# Side chains at the interface of a minibinder and an AbiEi domain protein

The target is the bacterial transcriptional regulator AbiEi antitoxin N-terminal domain-containing protein.

Target sequence: MSLQNISKINQIMQKWPSGTIALSQWFNDNEISSQLLSKYKKSGWIESIGSGAFKKANDSVDYTGAVYAMQNQLGLSIHPGGKTALSLQGKAHYLELKTKYAYLYRKKDEKIPAWFKNYKWDACIENFSSSFLPAELGLVDLKVNNYDIKISSPARAILECLLHASSDEDMLMCYQLLEGLNNLNPGKVQNLLENCSSIKVKRLFLFMADDIGHAWFKYIKMNNIDTGKGKRSFCKNGIYVDKYKITVPKQLKASNG

Starting binder sequence: GFEEYMFRVLAEFDDDEWLEFFKIYLRERDEILAIFRRMYREGLSIEEAVAIVLEEIERRKNR

In silico complex, binder last:
């Protein structure tokens, strides 16, 4: 190994955040040829985790380090969202002793790299694609040790939970999560709702926020939000809420005084 | 108008900044509105107004 090659790998190790994946193209952009990359692998500096994807030797990499590479090196929209984004920001009310799921959201038709799909992450990865919101809207930085990734803001995350809510239990969970979101910026909520294409998500969110009675809800400008026409039923044997023209589970409005 | 200007300025805050603003606004409503009205009258951009209000929040949050 030449002194120049040793100097190059030392420089790369300083640029490359620990706990993240680096891709072949990223190395090439930093003047490390495929041939030299192969030598670094043989010498024990880096380890392959799949075609074109590497981690530092003896490094511990979680799925967030893969998200870092997908966002920063591939320009993908994939990000932790829904329950995962709420949990990562300390906004989830429930605890599971061994939570093994990570919920990732991405724009429709975005392809996930094989190296990510095939690698055995500690968490079970659930991927969702949707066009119900613009891909870049309502994302925030999450600091993970020495690097940042984009994740859903709490407002975006609760809308993502509602997108997939189908059972009475799903909707009750969304209601309970939204109860904990007492400090949402109504301007940011407004922007998300005005750009949301899902009538289901908008009506359920507005109903739940109104019923909970968060202080920020009164600043929402309903006239600028398209909630569609006609009645919608989201459960069997529920309660009709005339203001939002929806039927919701009885558990959301139950009272046992 | 003024109300839209104020809304647009506040929409730039993250959730924590919004919460701190709201606590101060409930306590010192007239003073905060006077600041916004002055900035609006003087034609300050949204970016300039955000910076000023965040400084005012910081000055007032421990009172």

All structures and binding outcomes here are computed predictions, and none has been measured in the laboratory.

## The binder's first helix

The first mutant, F to Q at position 7 of the binder, is predicted to impair binding relative to the starting design. F7 sits in helix 1 and rests against the target's G187, Q190 and K221. With glutamine there, the binder cannot be placed reliably on the target. A flexible, polar amide is probably a poor substitute for the broad, flat surface of a ring.

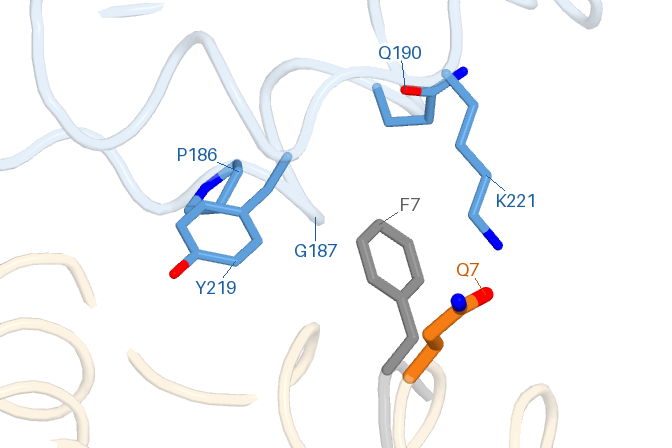
F to Q at position 7, with the old side chain in gray, the new one in orange and the target's P186, G187, Q190, Y219 and K221 in blue. Throughout, dashed lines are the polar contacts of just the one model drawn; only those that persist from model to model count as bonds in the text.

Changing A to S at position 11 leaves predicted binding about the same. A11, one turn along the helix, lies against the target's G187 and forms a backbone hydrogen bond with its K188. Serine, only a hydroxyl larger, preserves both interactions. Elsewhere, the binder's D16 gains a hydrogen bond to the target's N183, but with no overall benefit the replacement is not kept.

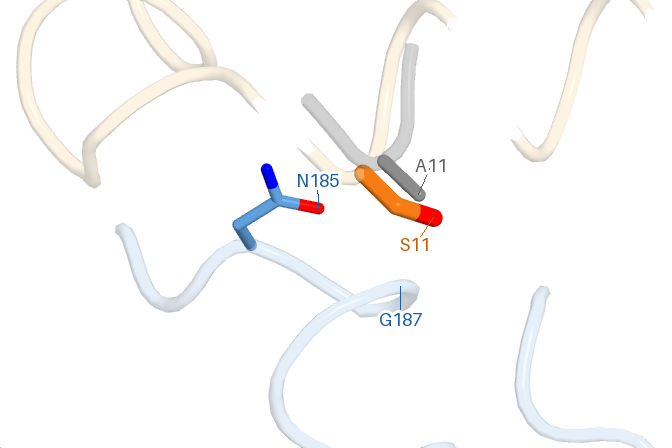
A to S at position 11, beside the target's N185 and G187.

At the same site, A to D at position 11 is predicted to impair binding. Where alanine fits against the target's G187, aspartate leaves the binder without a dependable bound arrangement. Since serine is tolerated, the likely difficulty is the extra bulk or the charge, which is costly to withdraw from water.

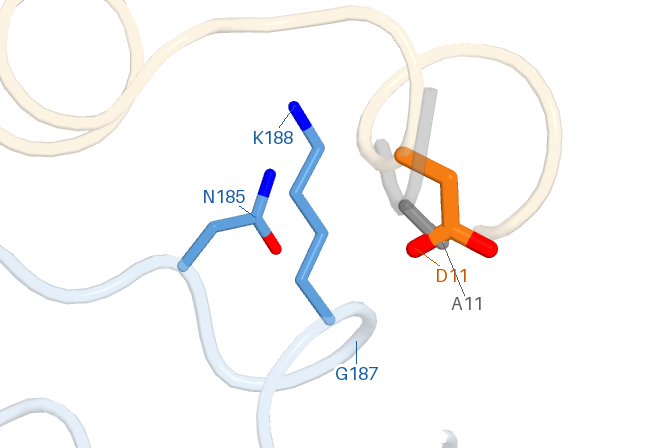
A to D at position 11, with the target's N185, G187 and K188.

## Helices and loop around the target's N185 and P186

The replacement of W to L at position 18 is predicted to impair binding. In the starting design, W18 extends from helix 2 to cover the target's N185 and P186, whereas the leucine mutant yields no trustworthy complex. Aromatic rings often stack well on proline, so hydrophobic character alone may be insufficient here.

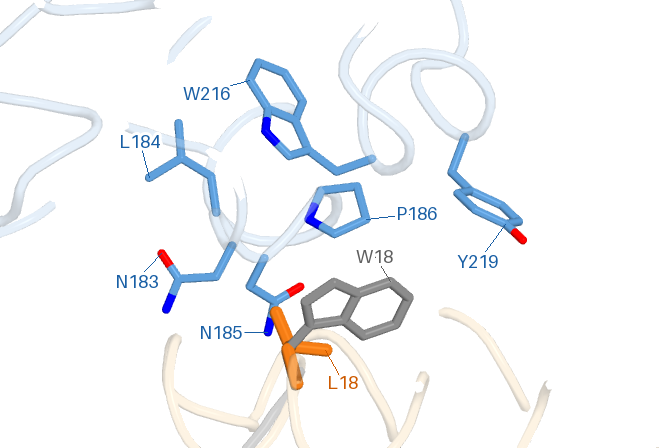
W to L at position 18, overlaid on the earlier design's pose near the target's N185, P186, W216 and Y219.

With D to L at position 15, the prediction is impaired binding. D15, in helix 2, touches the target's L184 and hydrogen bonds to the backbone of its N185. Leucine is roughly similar in shape, but its side chain cannot accept a hydrogen bond. That loss may be why the mutant's position on the target becomes uncertain.

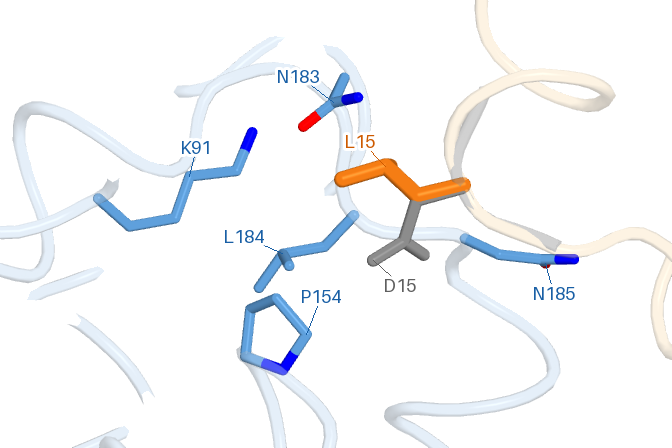
D to L at position 15, overlaid on the earlier design's pose near the target's N183, L184 and N185.

Back in helix 1, F to V at position 7 is predicted to impair binding. Phenylalanine reaches the target's G187, Q190 and K221, while valine gives no reliable placement. Valine is nonpolar but short, and its branching close to the backbone suits helices poorly. As with glutamine, the missing ring is a plausible cause.

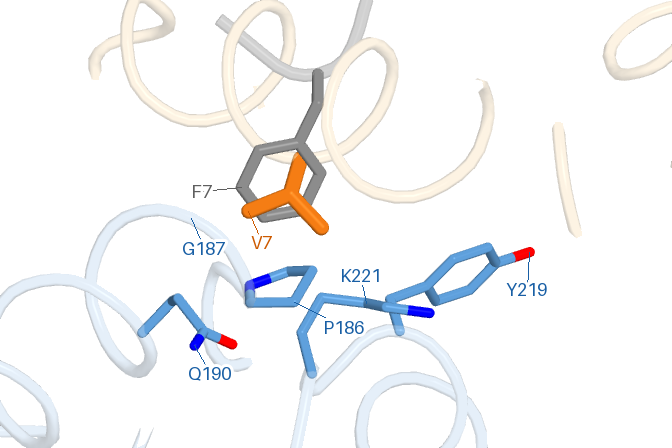
F to V at position 7, facing the target's P186, G187, Q190, Y219 and K221.

The next mutant combines D to Q at position 14 with W to Y at position 18, and it is predicted to impair binding. D14, in the binder's loop, only grazes the target's N185 and K188, while the binder's W18 lies against the target's N185 and P186. The mutant has no well-defined binding mode. Losing tryptophan is the more obvious suspect, but the effects of the two replacements cannot be separated.

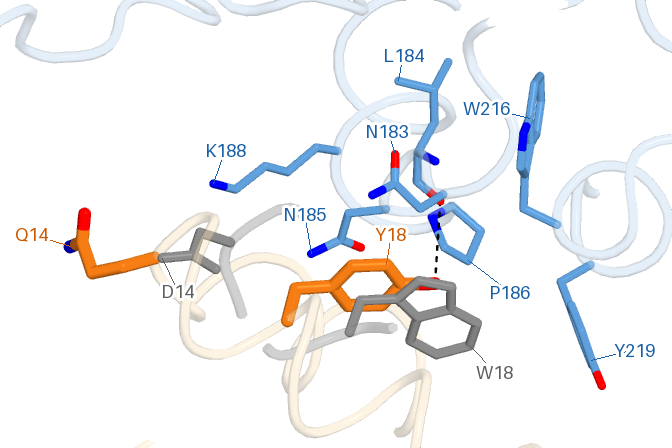
D to Q at position 14 and W to Y at position 18, with target residues including N185, P186, K188 and Y219.

Predicted binding is essentially unchanged by D to L at position 16. This helix 2 aspartate makes only glancing contact with the target's N183, and leucine makes no lasting contact at all. The position seems peripheral, in contrast to its neighbour D15, where the same replacement is harmful. The starting design remains the best design so far.

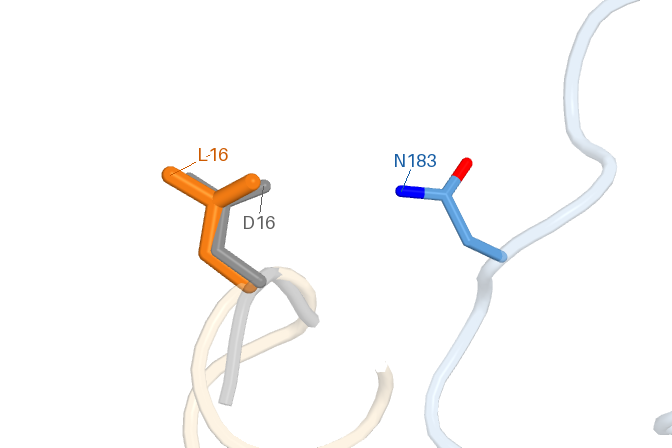
D to L at position 16, near the target's N183.

Together, E to Y at position 4 and W to M at position 18 are predicted to impair binding. The binder's E4, in helix 1, just brushes the target's K221, so it has less contact to lose than W18. No convincing complex emerges for the mutant. Flexible methionine may fail to reproduce the rigid face of tryptophan, though the new tyrosine could also contribute.

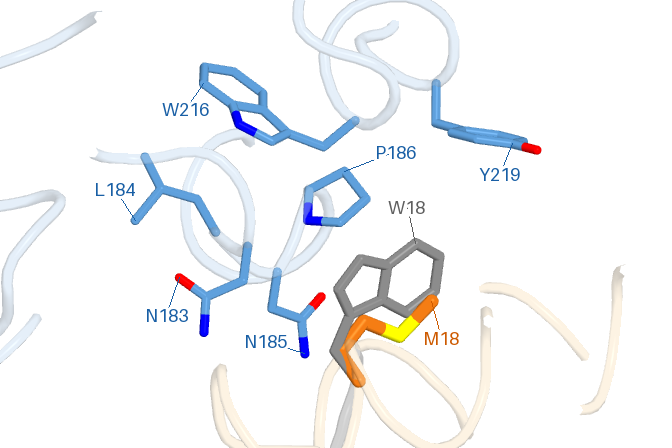
W to M at position 18, overlaid on the earlier design's pose beside the target's N185, P186, W216 and Y219.

In the binder's loop, F to V at position 13 is predicted to impair binding. F13 engages the target's N185 through a backbone hydrogen bond, and with valine the binder's placement is no longer dependable. Valine has the same backbone atoms, so the effect is presumably indirect, perhaps through the shape or internal packing of the loop.

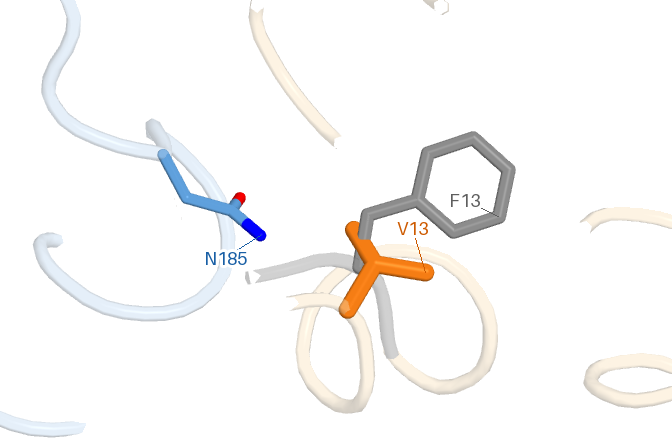
F to V at position 13, next to the target's N185.

A mutant with W to F at position 18 is predicted to impair binding. Phenylalanine keeps an aromatic ring where tryptophan meets the target's N185 and P186, yet the bound arrangement becomes uncertain. Because this replacement comes alone, it suggests that being aromatic is not enough, and that the size or shape of tryptophan's fused rings matters.

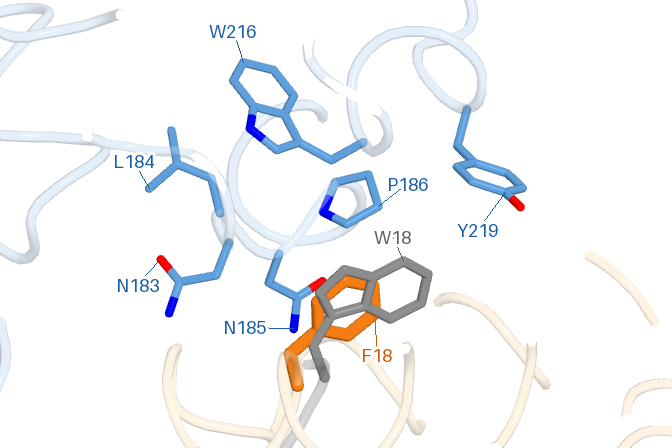
W to F at position 18, with target residues including N185, P186, W216 and Y219.

For W to T at position 18, the computed outcome is impaired binding. Threonine is small and polar, with little surface to lay across the target's N185 and P186, and the mutant finds no clear seat on the target. Every variant at this position fits the inference that the full tryptophan side chain is needed. The starting design is still the best design so far.

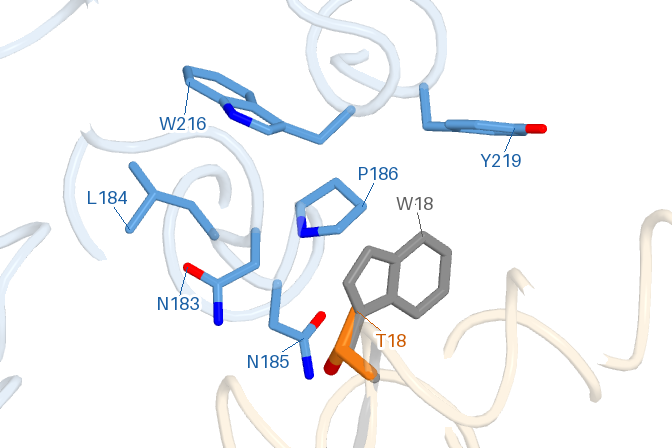
W to T at position 18, overlaid on the earlier design's pose by the target's N185, P186, W216 and Y219.

The replacement of F to L at position 13 is predicted to improve binding. L13 makes the same backbone hydrogen bond to the target's N185 as F13, so the contacts do not explain the gain. Leucine and phenylalanine both branch farther from the backbone than valine does, and leucine may fit the loop best of the three. This mutant becomes the best design so far, and L13 is carried forward.

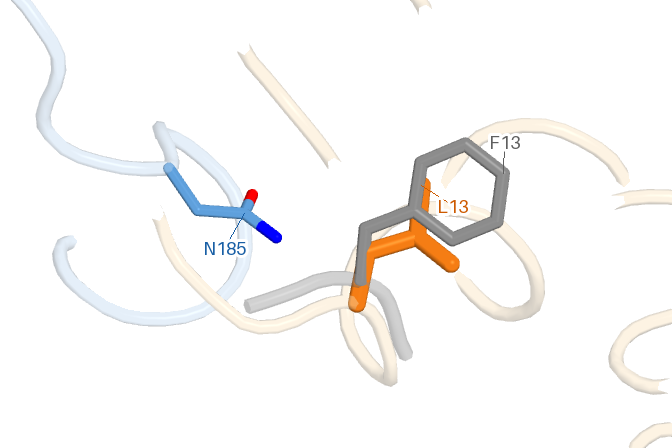
F to L at position 13, next to the target's N185.

On that background, D to K at position 15 is predicted to impair binding severely. D15 now lies against the target's N183 and L184 and still hydrogen bonds to the backbone of its N185. Lysine is longer, oppositely charged and unable to accept that bond, and it leaves no credible bound arrangement. Both lysine and leucine point to a need for a short hydrogen bond acceptor, and D15 stays.

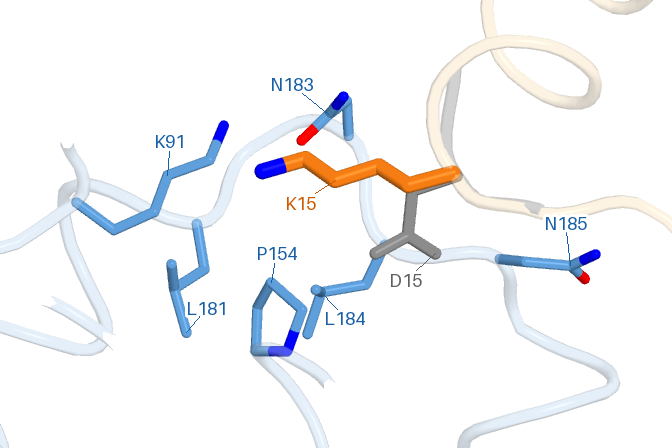
D to K at position 15, overlaid on the earlier design's pose among target residues including K91, N183, L184 and N185.

## The target's Y219 and the edges of the interface

Farther along helix 2, F to H at position 22 is predicted to improve binding. In the best design so far, F22 leans on the target's Y219. Histidine keeps that contact and adds a hydrogen bond to the same tyrosine, and the binder's W18 now reaches it as well. Tyrosine offers both a ring and a hydroxyl, so a partner ring with polar nitrogens plausibly suits it better than a purely nonpolar one. H22 is carried forward with L13.

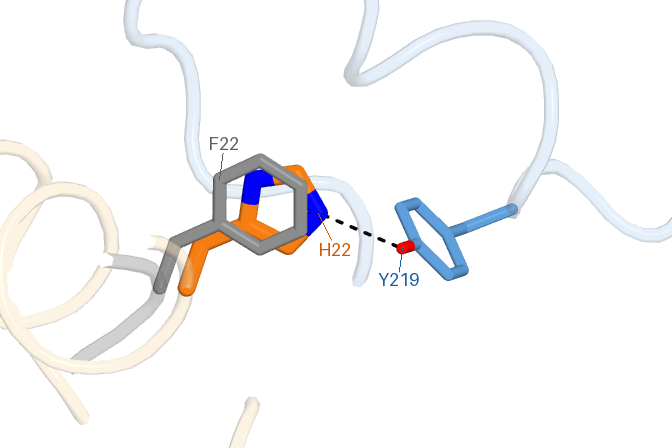
F to H at position 22, beside the target's Y219.

Pairing D to T at position 14 with L to G at position 19 is predicted to improve binding. T14 skims the target's N185 and K188 much as D14 does, while G19 in helix 2 gives up the contact that leucine makes with the target's N183. These contacts do not account for the gain, and glycine usually destabilizes a helix. Neither replacement is tested alone, so neither can take the credit. Both enter the best design so far.

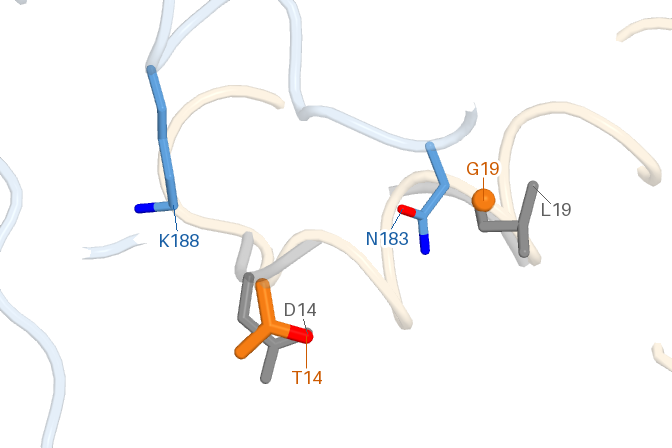
D to T at position 14 and L to G at position 19, with the target's N183 and K188.

In helix 1, F to W at position 7 is predicted to improve binding. Phenylalanine contacts the target's G187, Q190 and K221, whereas tryptophan keeps G187 and shifts onto the target's P186 and Y219. The binder's E3 also gains a salt bridge with the target's K221. Taken with the glutamine and valine mutants, this suggests that the site rewards a broad aromatic surface, although the salt bridge may share in the effect. W7 is kept.

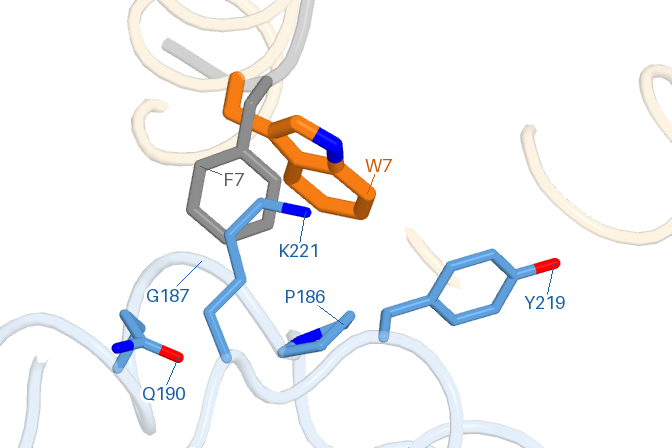
F to W at position 7, facing the target's P186, G187, Q190, Y219 and K221.

The charge reversal R to E at position 29 makes no appreciable difference to predicted binding. This residue belongs to the binder's helix 3, and neither arginine nor glutamate maintains contact with the target, which probably explains the indifference. The replacement is not carried forward.

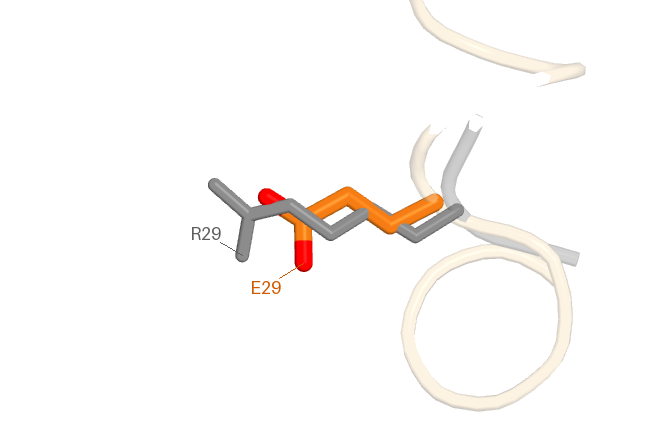
R to E at position 29, with no target residue close enough to be drawn.

## The interface as a whole

The best design overall carries F to W at position 7, F to L at position 13, D to T at position 14, L to G at position 19 and F to H at position 22. Together these replacements are predicted to improve binding greatly over the starting design, and the interface is modelled with confidence.

Final binder sequence: GFEEYMWRVLAELTDDEWGEFHKIYLRERDEILAIFRRMYREGLSIEEAVAIVLEEIERRKNR

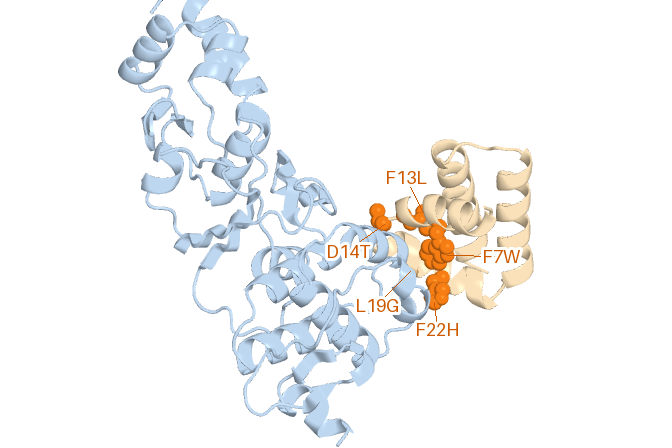
The whole final complex, with the target in pale blue, the binder in pale orange and the side chains that differ from the start as orange spheres.

The predictions favor a binder that surrounds the target's N185 with hydrogen bonds. The binder's L10 and L13 make backbone hydrogen bonds with it, and D15 bonds to its backbone while resting against the target's N183 and L184. Of the residues tried, aspartate does best at binder position 15 and leucine at position 13. Position 11, close against the target's G187, favors a small, uncharged side chain such as alanine or serine.

They also favor rings over the target's P186 and Y219. Tryptophans at binder positions 7 and 18 touch both residues, and histidine at position 22 combines packing with a hydrogen bond to the tyrosine. Toward the edges, the binder's E3 pairs with the target's K221, and the binder's D16 hydrogen bonds to the target's N183, although position 16 tolerates leucine in the starting design. Threonine at position 14 and glycine at position 19 are supported only as a pair.

The replacements to avoid, on these predictions, are a smaller side chain in place of the binder's W18, glutamine or valine at position 7, aspartate at position 11, valine at position 13, and leucine or lysine at position 15.